# Shaping a minibinder against a YkgJ family protein

The starting design is a helical minibinder of 87 residues that rests three of its helices against a YkgJ family cysteine cluster protein from Chlamydiia.

Target sequence: MSEKRIPMFNEPEKEPLWYTQGLSFECTGCGQCCTGAPGYVWISAEEISLLASHLNLSLDQFSEKYLRKVGNRFSLREHPQTFDCVFLKDKKCEVYAFRPKQCRTFPWWPQLLKSRKDWEEAAIRCEGMRSNAPAVPFETIQHQLSIQASL

Starting design: QPPRSFKGYFALAAGKELFPDGFDEYLEDMIEDDLRYIRFFGLSDAEYADYMRRRIYYYRAYGATPEQLRRMREHRELVLRRFRAQQ

The predicted pose of the binder on its target:
Amino acid sequence: MSEKRIPMFNEPEKEPLWYTQGLSFECTGCGQCCTGAPGYVWISAEEISLLASHLNLSLDQFSEKYLRKVGNRFSLREHPQTFDCVFLKDKKCEVYAFRPKQCRTFPWWPQLLKSRKDWEEAAIRCEGMRSNAPAVPFETIQHQLSIQASL
Amino acid sequence: QPPRSFKGYFALAAGKELFPDGFDEYLEDMIEDDLRYIRFFGLSDAEYADYMRRRIYYYRAYGATPEQLRRMREHRELVLRRFRAQQ
Repeated sequence: MSEKRIPMFNEPEKEPLWYTQGLSFECTGCGQCCTGAPGYVWISAEEISLLASHLNLSLDQFSEKYLRKVGNRFSLREHPQTFDCVFLKDKKCEVYAFRPKQCRTFPWWPQLLKSRKDWEEAAIRCEGMRSNAPAVPFETIQHQLSIQASL
Repeated sequence: QPPRSFKGYFALAAGKELFPDGFDEYLEDMIEDDLRYIRFFGLSDAEYADYMRRRIYYYRAYGATPEQLRRMREHRELVLRRFRAQQ
């Protein structure tokens, strides 16, 4: 499971990717990736175990507080009034160092890298994507995409 | 149209449904999880109904298919029915 419609099958792309020179990004802690309209933060069994251990909770206790089952997958829960991720507090992720791969690979997602336009539209909401930080090299971006594809 | 949040990008992956691995197989577990959610956050049945109404609104705006929206509404009604029966 984890398929997408980026051309990934055996025939090489005929044009260079638009971001081969790298892209600037540095997280500013703005909280925008954890807030807003509802969605999912997918979390694997391994990541659940690591987070539960970090919080000194049993798997059952962690599941009760923080997980939503969606088919055979788990997502982090959202607060019902705001749809904020349950770990967002005062614009900060309370478990930043232990973020699931989905959050850890942000903004290096196929959906955001699909075109310059998609990247620039996303950058409206994310301060770190608008930063003047040194460019993250293409090789690093591709590595992050491979991690994200395992979701 | 682009999602209205970064979390929204993972609500509707290209070529996948909201319940990708068999809706009926996991429906009971998903109902139980939402009943736990209602109890944990202290929601009334009206508050849960409003929460789901707002979720369905956003997923429609994301471009959820009619079948996906039908499944979300069905799930909501099953949860409400059980929650009300337990009151």

The binder's first helix sets aromatic side chains around target Trp109 and reaches into the target loop from Thr35 to Trp42. Its second helix runs past target Lys69, Arg77 and Pro80, and its third covers target Pro38, Tyr40 and Phe83. All structures and binding effects here are computed, not measured, and may be mistaken.

Each round mutates the template, meaning the best design so far.

## The aromatic patches and neighbouring loops

What does Tyr9Phe do to a binder ring lying against target Trp109, Gln111 and Leu112?

Computed binding goes down. Phenylalanine keeps the same neighbours, so local contacts do not explain the loss. Farther away, binder Tyr26 leaves target Gly71 and Asn72.

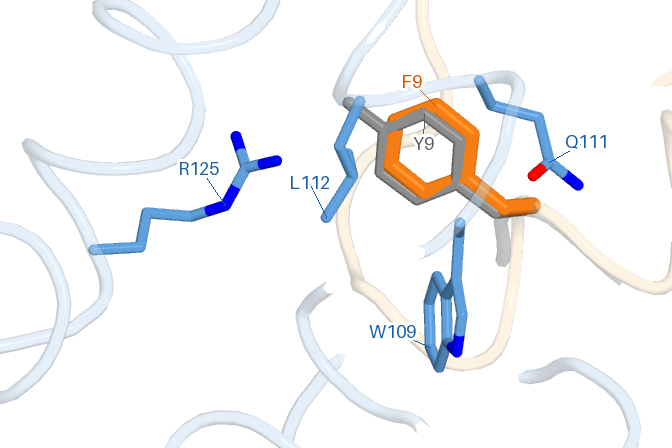
Tyr9Phe, with the old side chain in gray, the new one in orange, and target Trp109, Gln111, Leu112 and Arg125 in blue. Dashes in these pictures mark polar contacts in a single prediction; the text goes by what most predictions agree on, which may be fewer bonds.

Binder Phe41 rests on target His79 and Pro80. How does Phe41Val fare?

The prediction hardly moves, and the template stays. Valine only grazes target Pro80, suggesting that a ring is dispensable here.

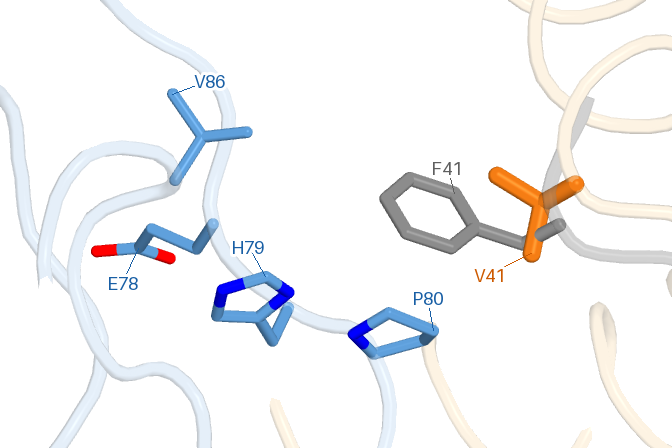
Phe41Val beside target Glu78, His79, Pro80 and Val86.

What follows from Asp21Thr, Arg54Val and Tyr59Val together? Binder Asp21 has no lasting partner, Arg54 hydrogen-bonds to the backbone of target Pro80 and Gln81 and leans on Phe83, and binder Tyr59 meets target Tyr40.

The predicted loss is large. Threonine reaches target Val70 and Gly71, but Val54 keeps only target Phe83 and Val59 loses touch. The shortened third-helix side chains are plausible causes, though this round isolates neither.

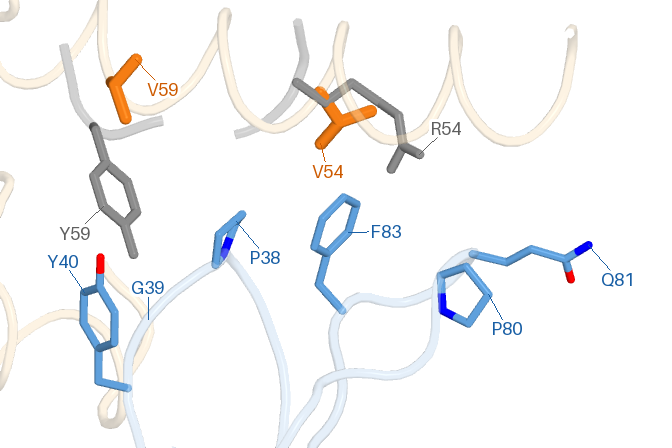
Arg54Val and Tyr59Val near target Tyr40, Pro80, Gln81 and Phe83.

Binder Phe6 sits in a target pocket that includes Cys33, Phe106, Trp109, Leu112 and Arg125. What happens with Phe6Pro?

The modelled interaction gets weaker. Proline reaches only target Cys33, Phe106 and Trp109, probably leaving the pocket underfilled.

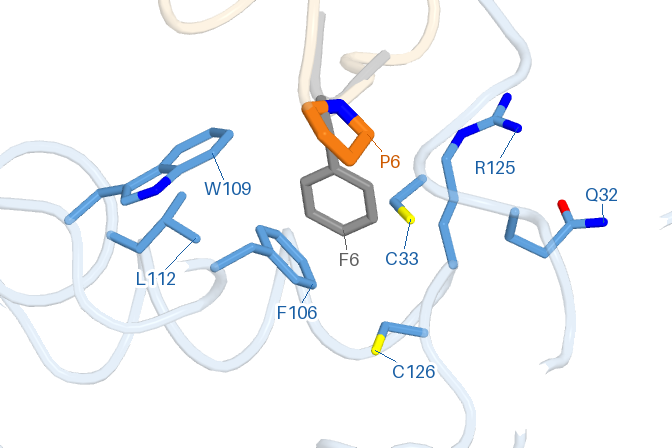
Phe6Pro among target Cys33, Phe106, Trp109, Leu112 and Arg125.

How do Pro2Asp, Lys7Val and Asp29Ser combine? Binder Pro2 brushes target Glu121, Lys7 bonds to the target's loop backbone and pairs with its Glu78, and Asp29 pairs with target Lys69.

Computed binding stays about level, and the mutations are dropped. The binder shifts position: Val7 meets target Cys33, Ala122 and Arg125, Ser29 bonds to the backbone of target Gly71, and Asp2 is free. The new contacts may offset those lost.

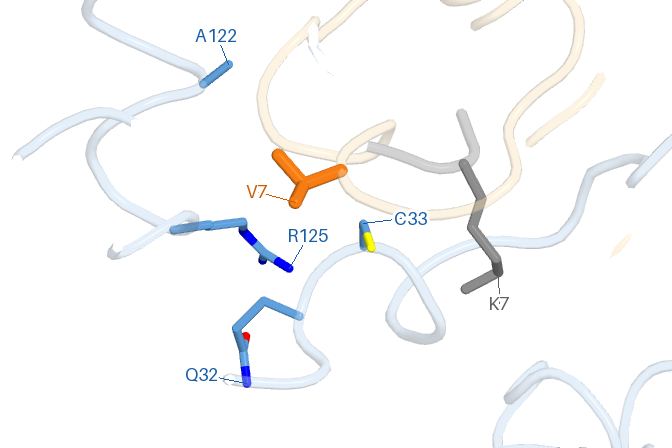
Lys7Val near target Cys33, Ala122 and Arg125, with the old binder laid onto the new pose.

## The periphery and the surface around target Tyr40 and Arg73

Binder Gln86, in the fourth helix, has no regular contact with the target. What does Gln86Leu bring?

It brings a predicted gain and enters the template. Leucine also stays clear of the target, while a salt bridge appears between binder Glu17 and target Arg73. Nothing at the mutated site explains the gain.

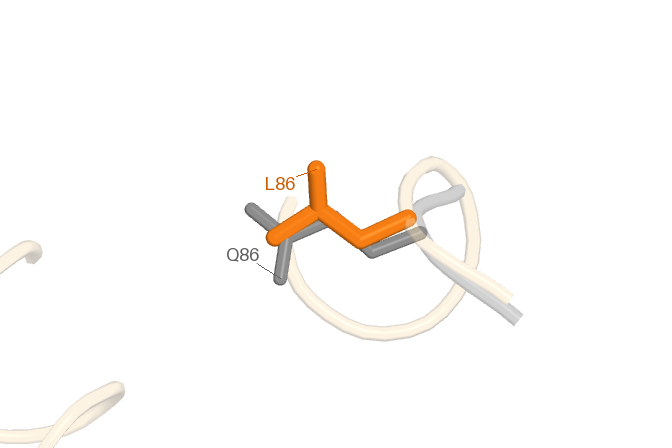
Gln86Leu, with no target residue close enough to draw.

Binder Glu17 now touches target Trp42 and pairs with Arg73. What is the effect of Glu17Lys?

The modelled interaction is essentially unchanged, so glutamate stays. Lysine merely skims target Arg73, which suggests that the salt bridge contributes little.

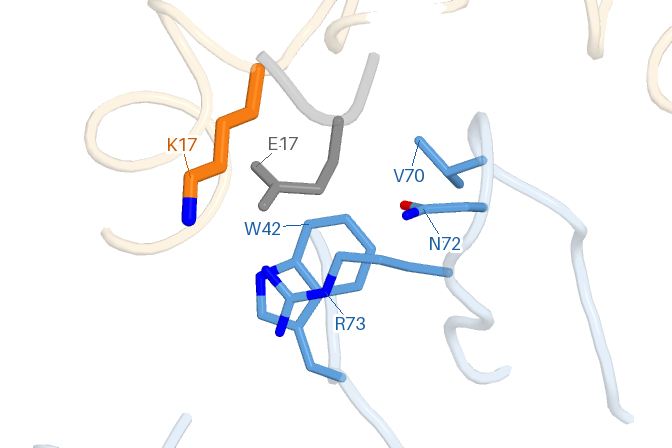
Glu17Lys near target Trp42, Val70, Asn72 and Arg73.

What does Tyr59Val do alone, where the binder's ring lies on target Pro38 and Tyr40?

The design is predicted to bind more weakly. Valine holds neither contact, probably for lack of reach. This mutation may therefore account for part of the third round's larger loss.

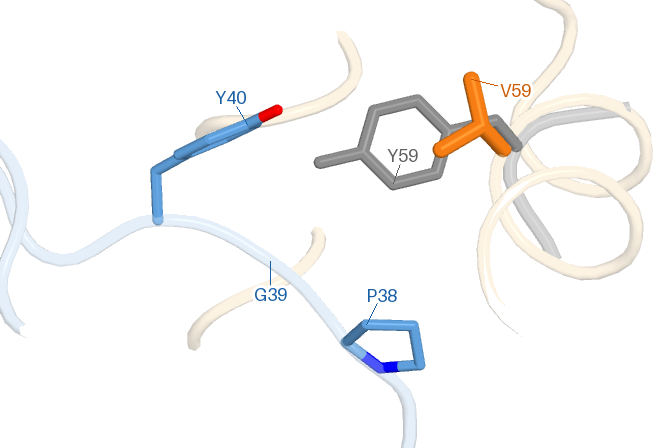
Tyr59Val beside target Pro38, Gly39 and Tyr40.

How does Glu17Asp fare, shortening the binder acid that meets target Trp42 and Arg73?

It roughly ties with the template in the prediction and is not kept. Aspartate loses the salt bridge and just brushes target Val70, again implying that the charge pair is optional.

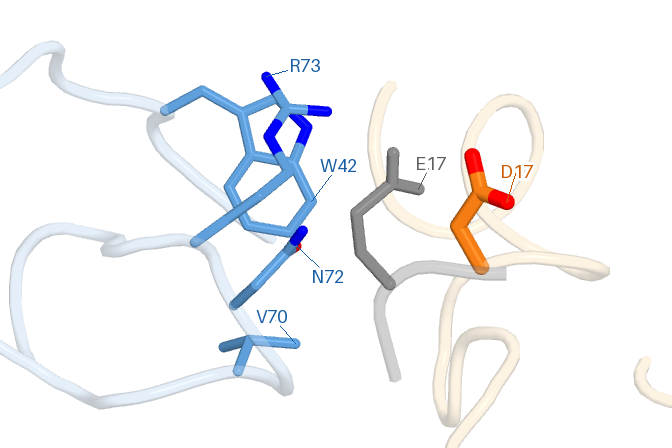
Glu17Asp near target Trp42, Val70, Asn72 and Arg73.

What comes of Gly15Leu, Glu17Val and Phe41Trp? Binder Gly15 has no stable partner, Glu17 meets target Trp42 and Arg73, and binder Phe41 covers target His79 and Pro80.

The trio comes out ahead in the prediction and joins Gln86Leu in the template. Leu15 stays off the target, Val17 lies against target Val70 and Arg73, and tryptophan keeps phenylalanine's partners. Binder Ala13 now touches target Trp42, and binder Tyr59 hydrogen-bonds to target Tyr40. Better nonpolar packing or a steadier helix without glycine could contribute, but no mutation can be singled out.

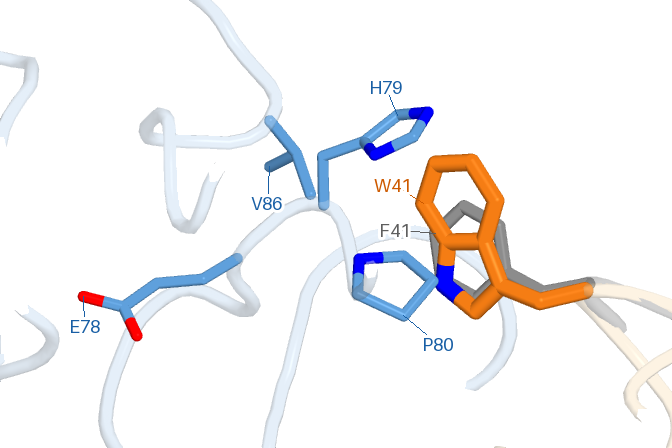
Phe41Trp beside target Glu78, His79, Pro80 and Val86.

## The first helix and its surroundings

Binder Ser5 nestles against target Gly36 and Ala37, bonding to the latter's backbone. Binder Val17 touches target Val70 and Arg73, and binder Arg36 is currently unpartnered. What do Ser5Trp, Val17Trp and Arg36Tyr do?

Computed binding goes down sharply. Trp5 meets target Ala37 and Arg125 without the hydrogen bond, Trp17 keeps valine's neighbours, and tyrosine grazes target Arg77. Bulk at binder position 5 may disturb the fit against the loop, though the other mutations could share the cost.

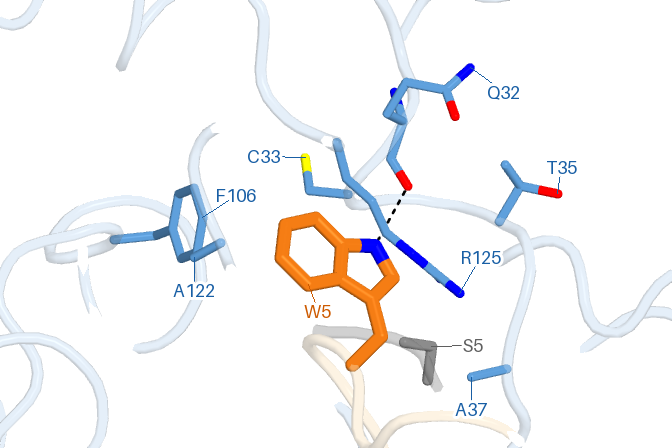
Ser5Trp near target Thr35, Ala37, Phe106 and Arg125.

What about Val17Leu, at the binder site touching target Val70 and Arg73?

Predicted binding holds steady, and valine remains. Leucine retains only target Arg73, consistent with a tolerant position.

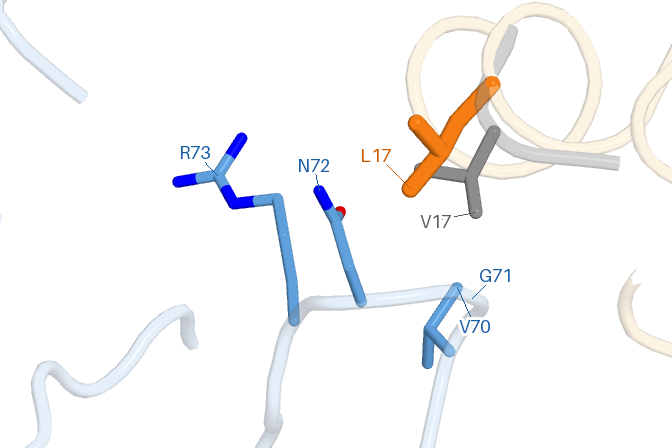
Val17Leu beside target Val70, Gly71, Asn72 and Arg73.

How do Lys7Arg, Phe10Ile and Ala11Ser fare? Lys7 bonds to the target backbone at Thr35, Tyr40 and Phe83 and pairs with Glu78. Binder Phe10 lies among target Trp42, Gln102 and Trp109, and binder Ala11 touches target Tyr40.

The modelled interaction gets much weaker. Arginine bonds to the backbone of target Gly36 and Phe83 but lacks the salt bridge. Isoleucine keeps the ring's neighbours without the backbone bond to target Trp42, and serine adds a bond to target Tyr40. A poorer fit at binder position 7 or 10 seems likely, but the effects cannot be separated.

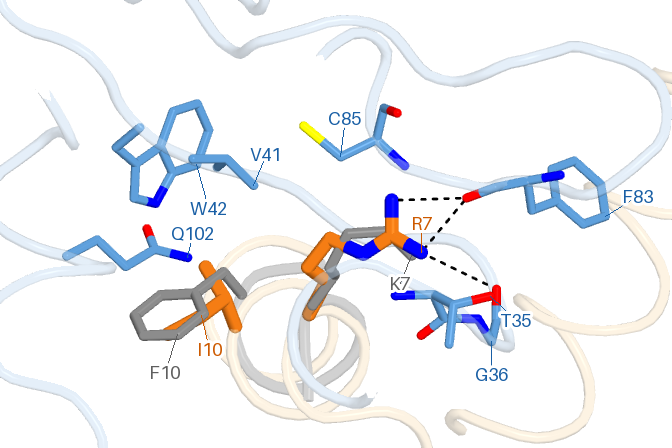
Lys7Arg and Phe10Ile near target Gly36, Trp42, Phe83 and Gln102.

## The faces of the second and third helices

Binder Pro20 and Tyr57 make no sustained contact, while binder Tyr58 covers target Ala37, Pro38 and Phe83. What results from Pro20Val, Tyr57Arg and Tyr58His?

There is no clear predicted change, and the template stands. Valine and arginine remain unengaged, and histidine keeps target Ala37 and Pro38. A smaller ring appears adequate in this combination.

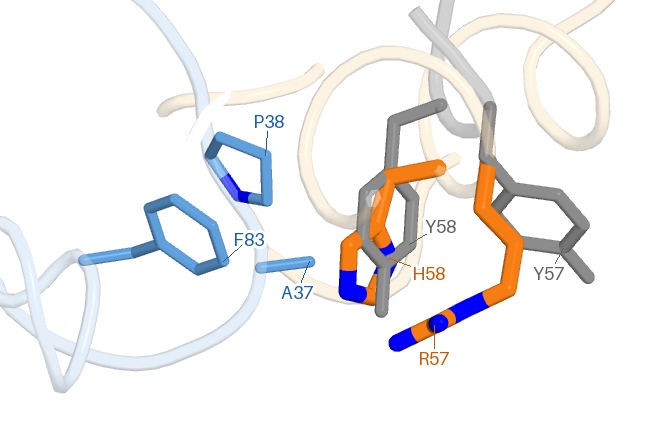
Tyr58His and Tyr57Arg with target Ala37, Pro38 and Phe83.

What do Arg4Lys, Ala11Val and Tyr37Glu change? The backbone of Arg4 bonds to target Arg125, and binder Ala11 meets target Tyr40. Binder Tyr37 rests on target Arg77 and Pro80 while bonding to the backbone of Glu78.

Computed binding is much the same, and none is adopted. Lysine and valine preserve the earlier contacts, while glutamate forms a salt bridge with target Arg77 that may compensate for the missing ring.

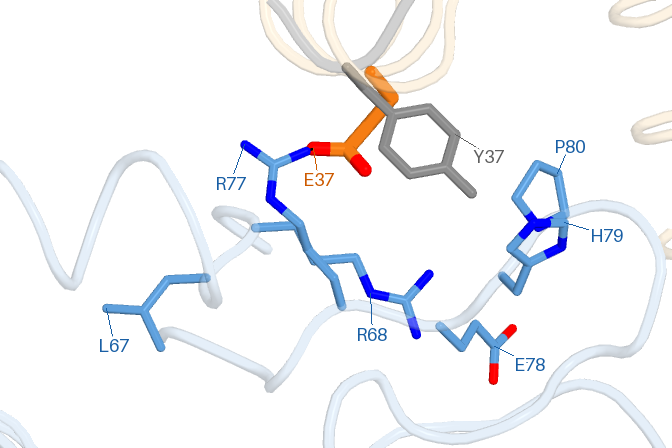
Tyr37Glu near target Arg68, Arg77, Glu78 and Pro80.

Binder Gly8 skims target Pro38 and Gly39, and binder Phe40 touches target Lys65. Binder Arg55 lies on target Pro38 and Phe83 and hydrogen-bonds to Tyr40. What follows from Gly8Gln, Phe40Tyr and Arg55Pro?

The design comes out far behind in the prediction. Glutamine bonds to the backbone of target Pro38, tyrosine keeps target Lys65, and proline retains the packing but loses the hydrogen bond. Proline may also strain the third helix, although its share of the loss is unknown.

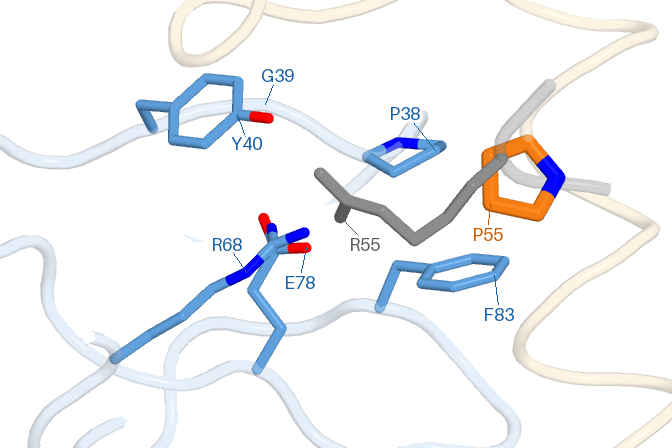
Arg55Pro among target Pro38, Tyr40, Arg68 and Phe83.

What does Arg36Glu do at a binder position with no settled partner?

The result is a predicted loss. Glutamate gains a salt bridge to target Arg77, but binder Ser5 leaves target Gly36 and binder Lys7 loses its bond to target Thr35. Those contacts also vanish in a neutral round, so the cause is unclear.

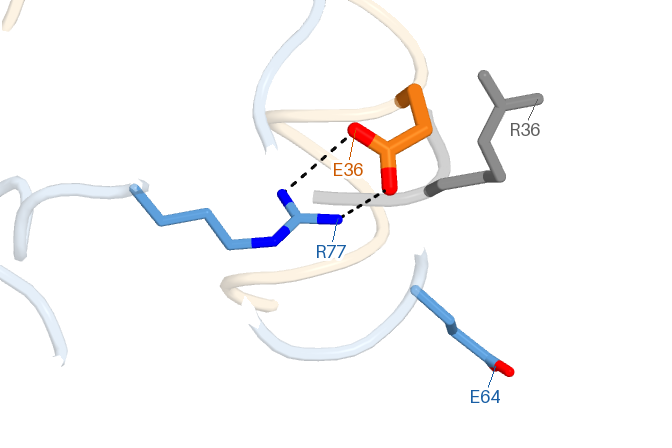
Arg36Glu with target Glu64 and Arg77.

How do Gly8Phe, Asp29Met and Arg54Met fare? Gly8 lies just beside target Pro38 and Gly39, binder Asp29 pairs with target Lys69, and binder Arg54 bonds to the backbone of target Pro80 and Gln81 while touching Phe83.

The design is predicted to bind far more weakly. Phenylalanine only brushes the target loop, and the methionines touch target Lys69 and Phe83 without the polar bonds. Both rounds that replace binder Arg54 bring large predicted losses, pointing to its hydrogen bonds, though neither isolates it.

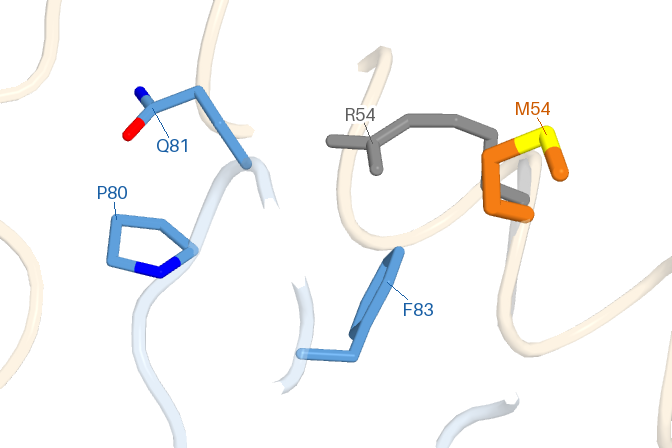
Arg54Met beside target Pro80, Gln81 and Phe83.

## The whole interface

The best design carries Gly15Leu, Glu17Val, Phe41Trp and Gln86Leu. It is predicted to bind more tightly than the start, and its interface is modelled with confidence.

Final design: QPPRSFKGYFALAALKVLFPDGFDEYLEDMIEDDLRYIRFWGLSDAEYADYMRRRIYYYRAYGATPEQLRRMREHRELVLRRFRALQ

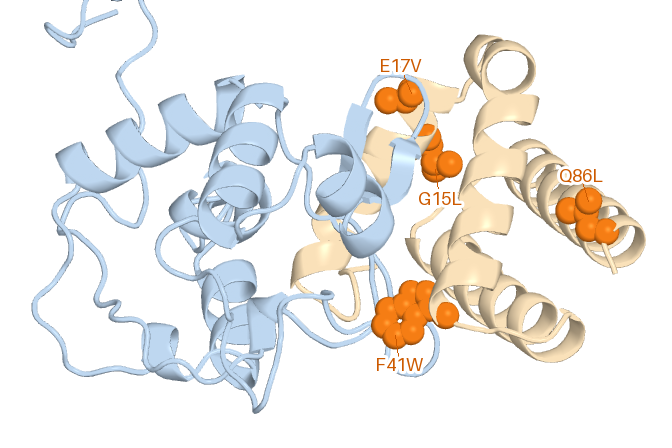
The final complex, with the target in pale blue, the binder in pale orange and the side chains that differ from the start as orange spheres.

The predictions favor a binder with three well-placed rings, each supported by a single mutation: Phe6 in the pocket lined by target Phe106 and Trp109, Tyr9 with its hydroxyl beside target Gln111, and Tyr59 reaching target Tyr40.

Less directly, the combined mutations favor small binder residues at positions 5 and 8, a ring at 10, and arginines at 54 and 55 that hydrogen-bond to the target's loops. Binder Lys7 suits the backbone groups and Glu78 of the target in this pose, although a shifted pose fares similarly without it.

Binder positions 17 and 41 accept varied side chains, while the leucines at 15 and 86 accompany predicted gains without steady target contact. The predictions argue against trading the rings at 6 and 59 for small side chains and, more tentatively, against crowding the loop around target Ala37 or putting proline in the third helix. An added salt bridge alone is no assurance of a predicted gain.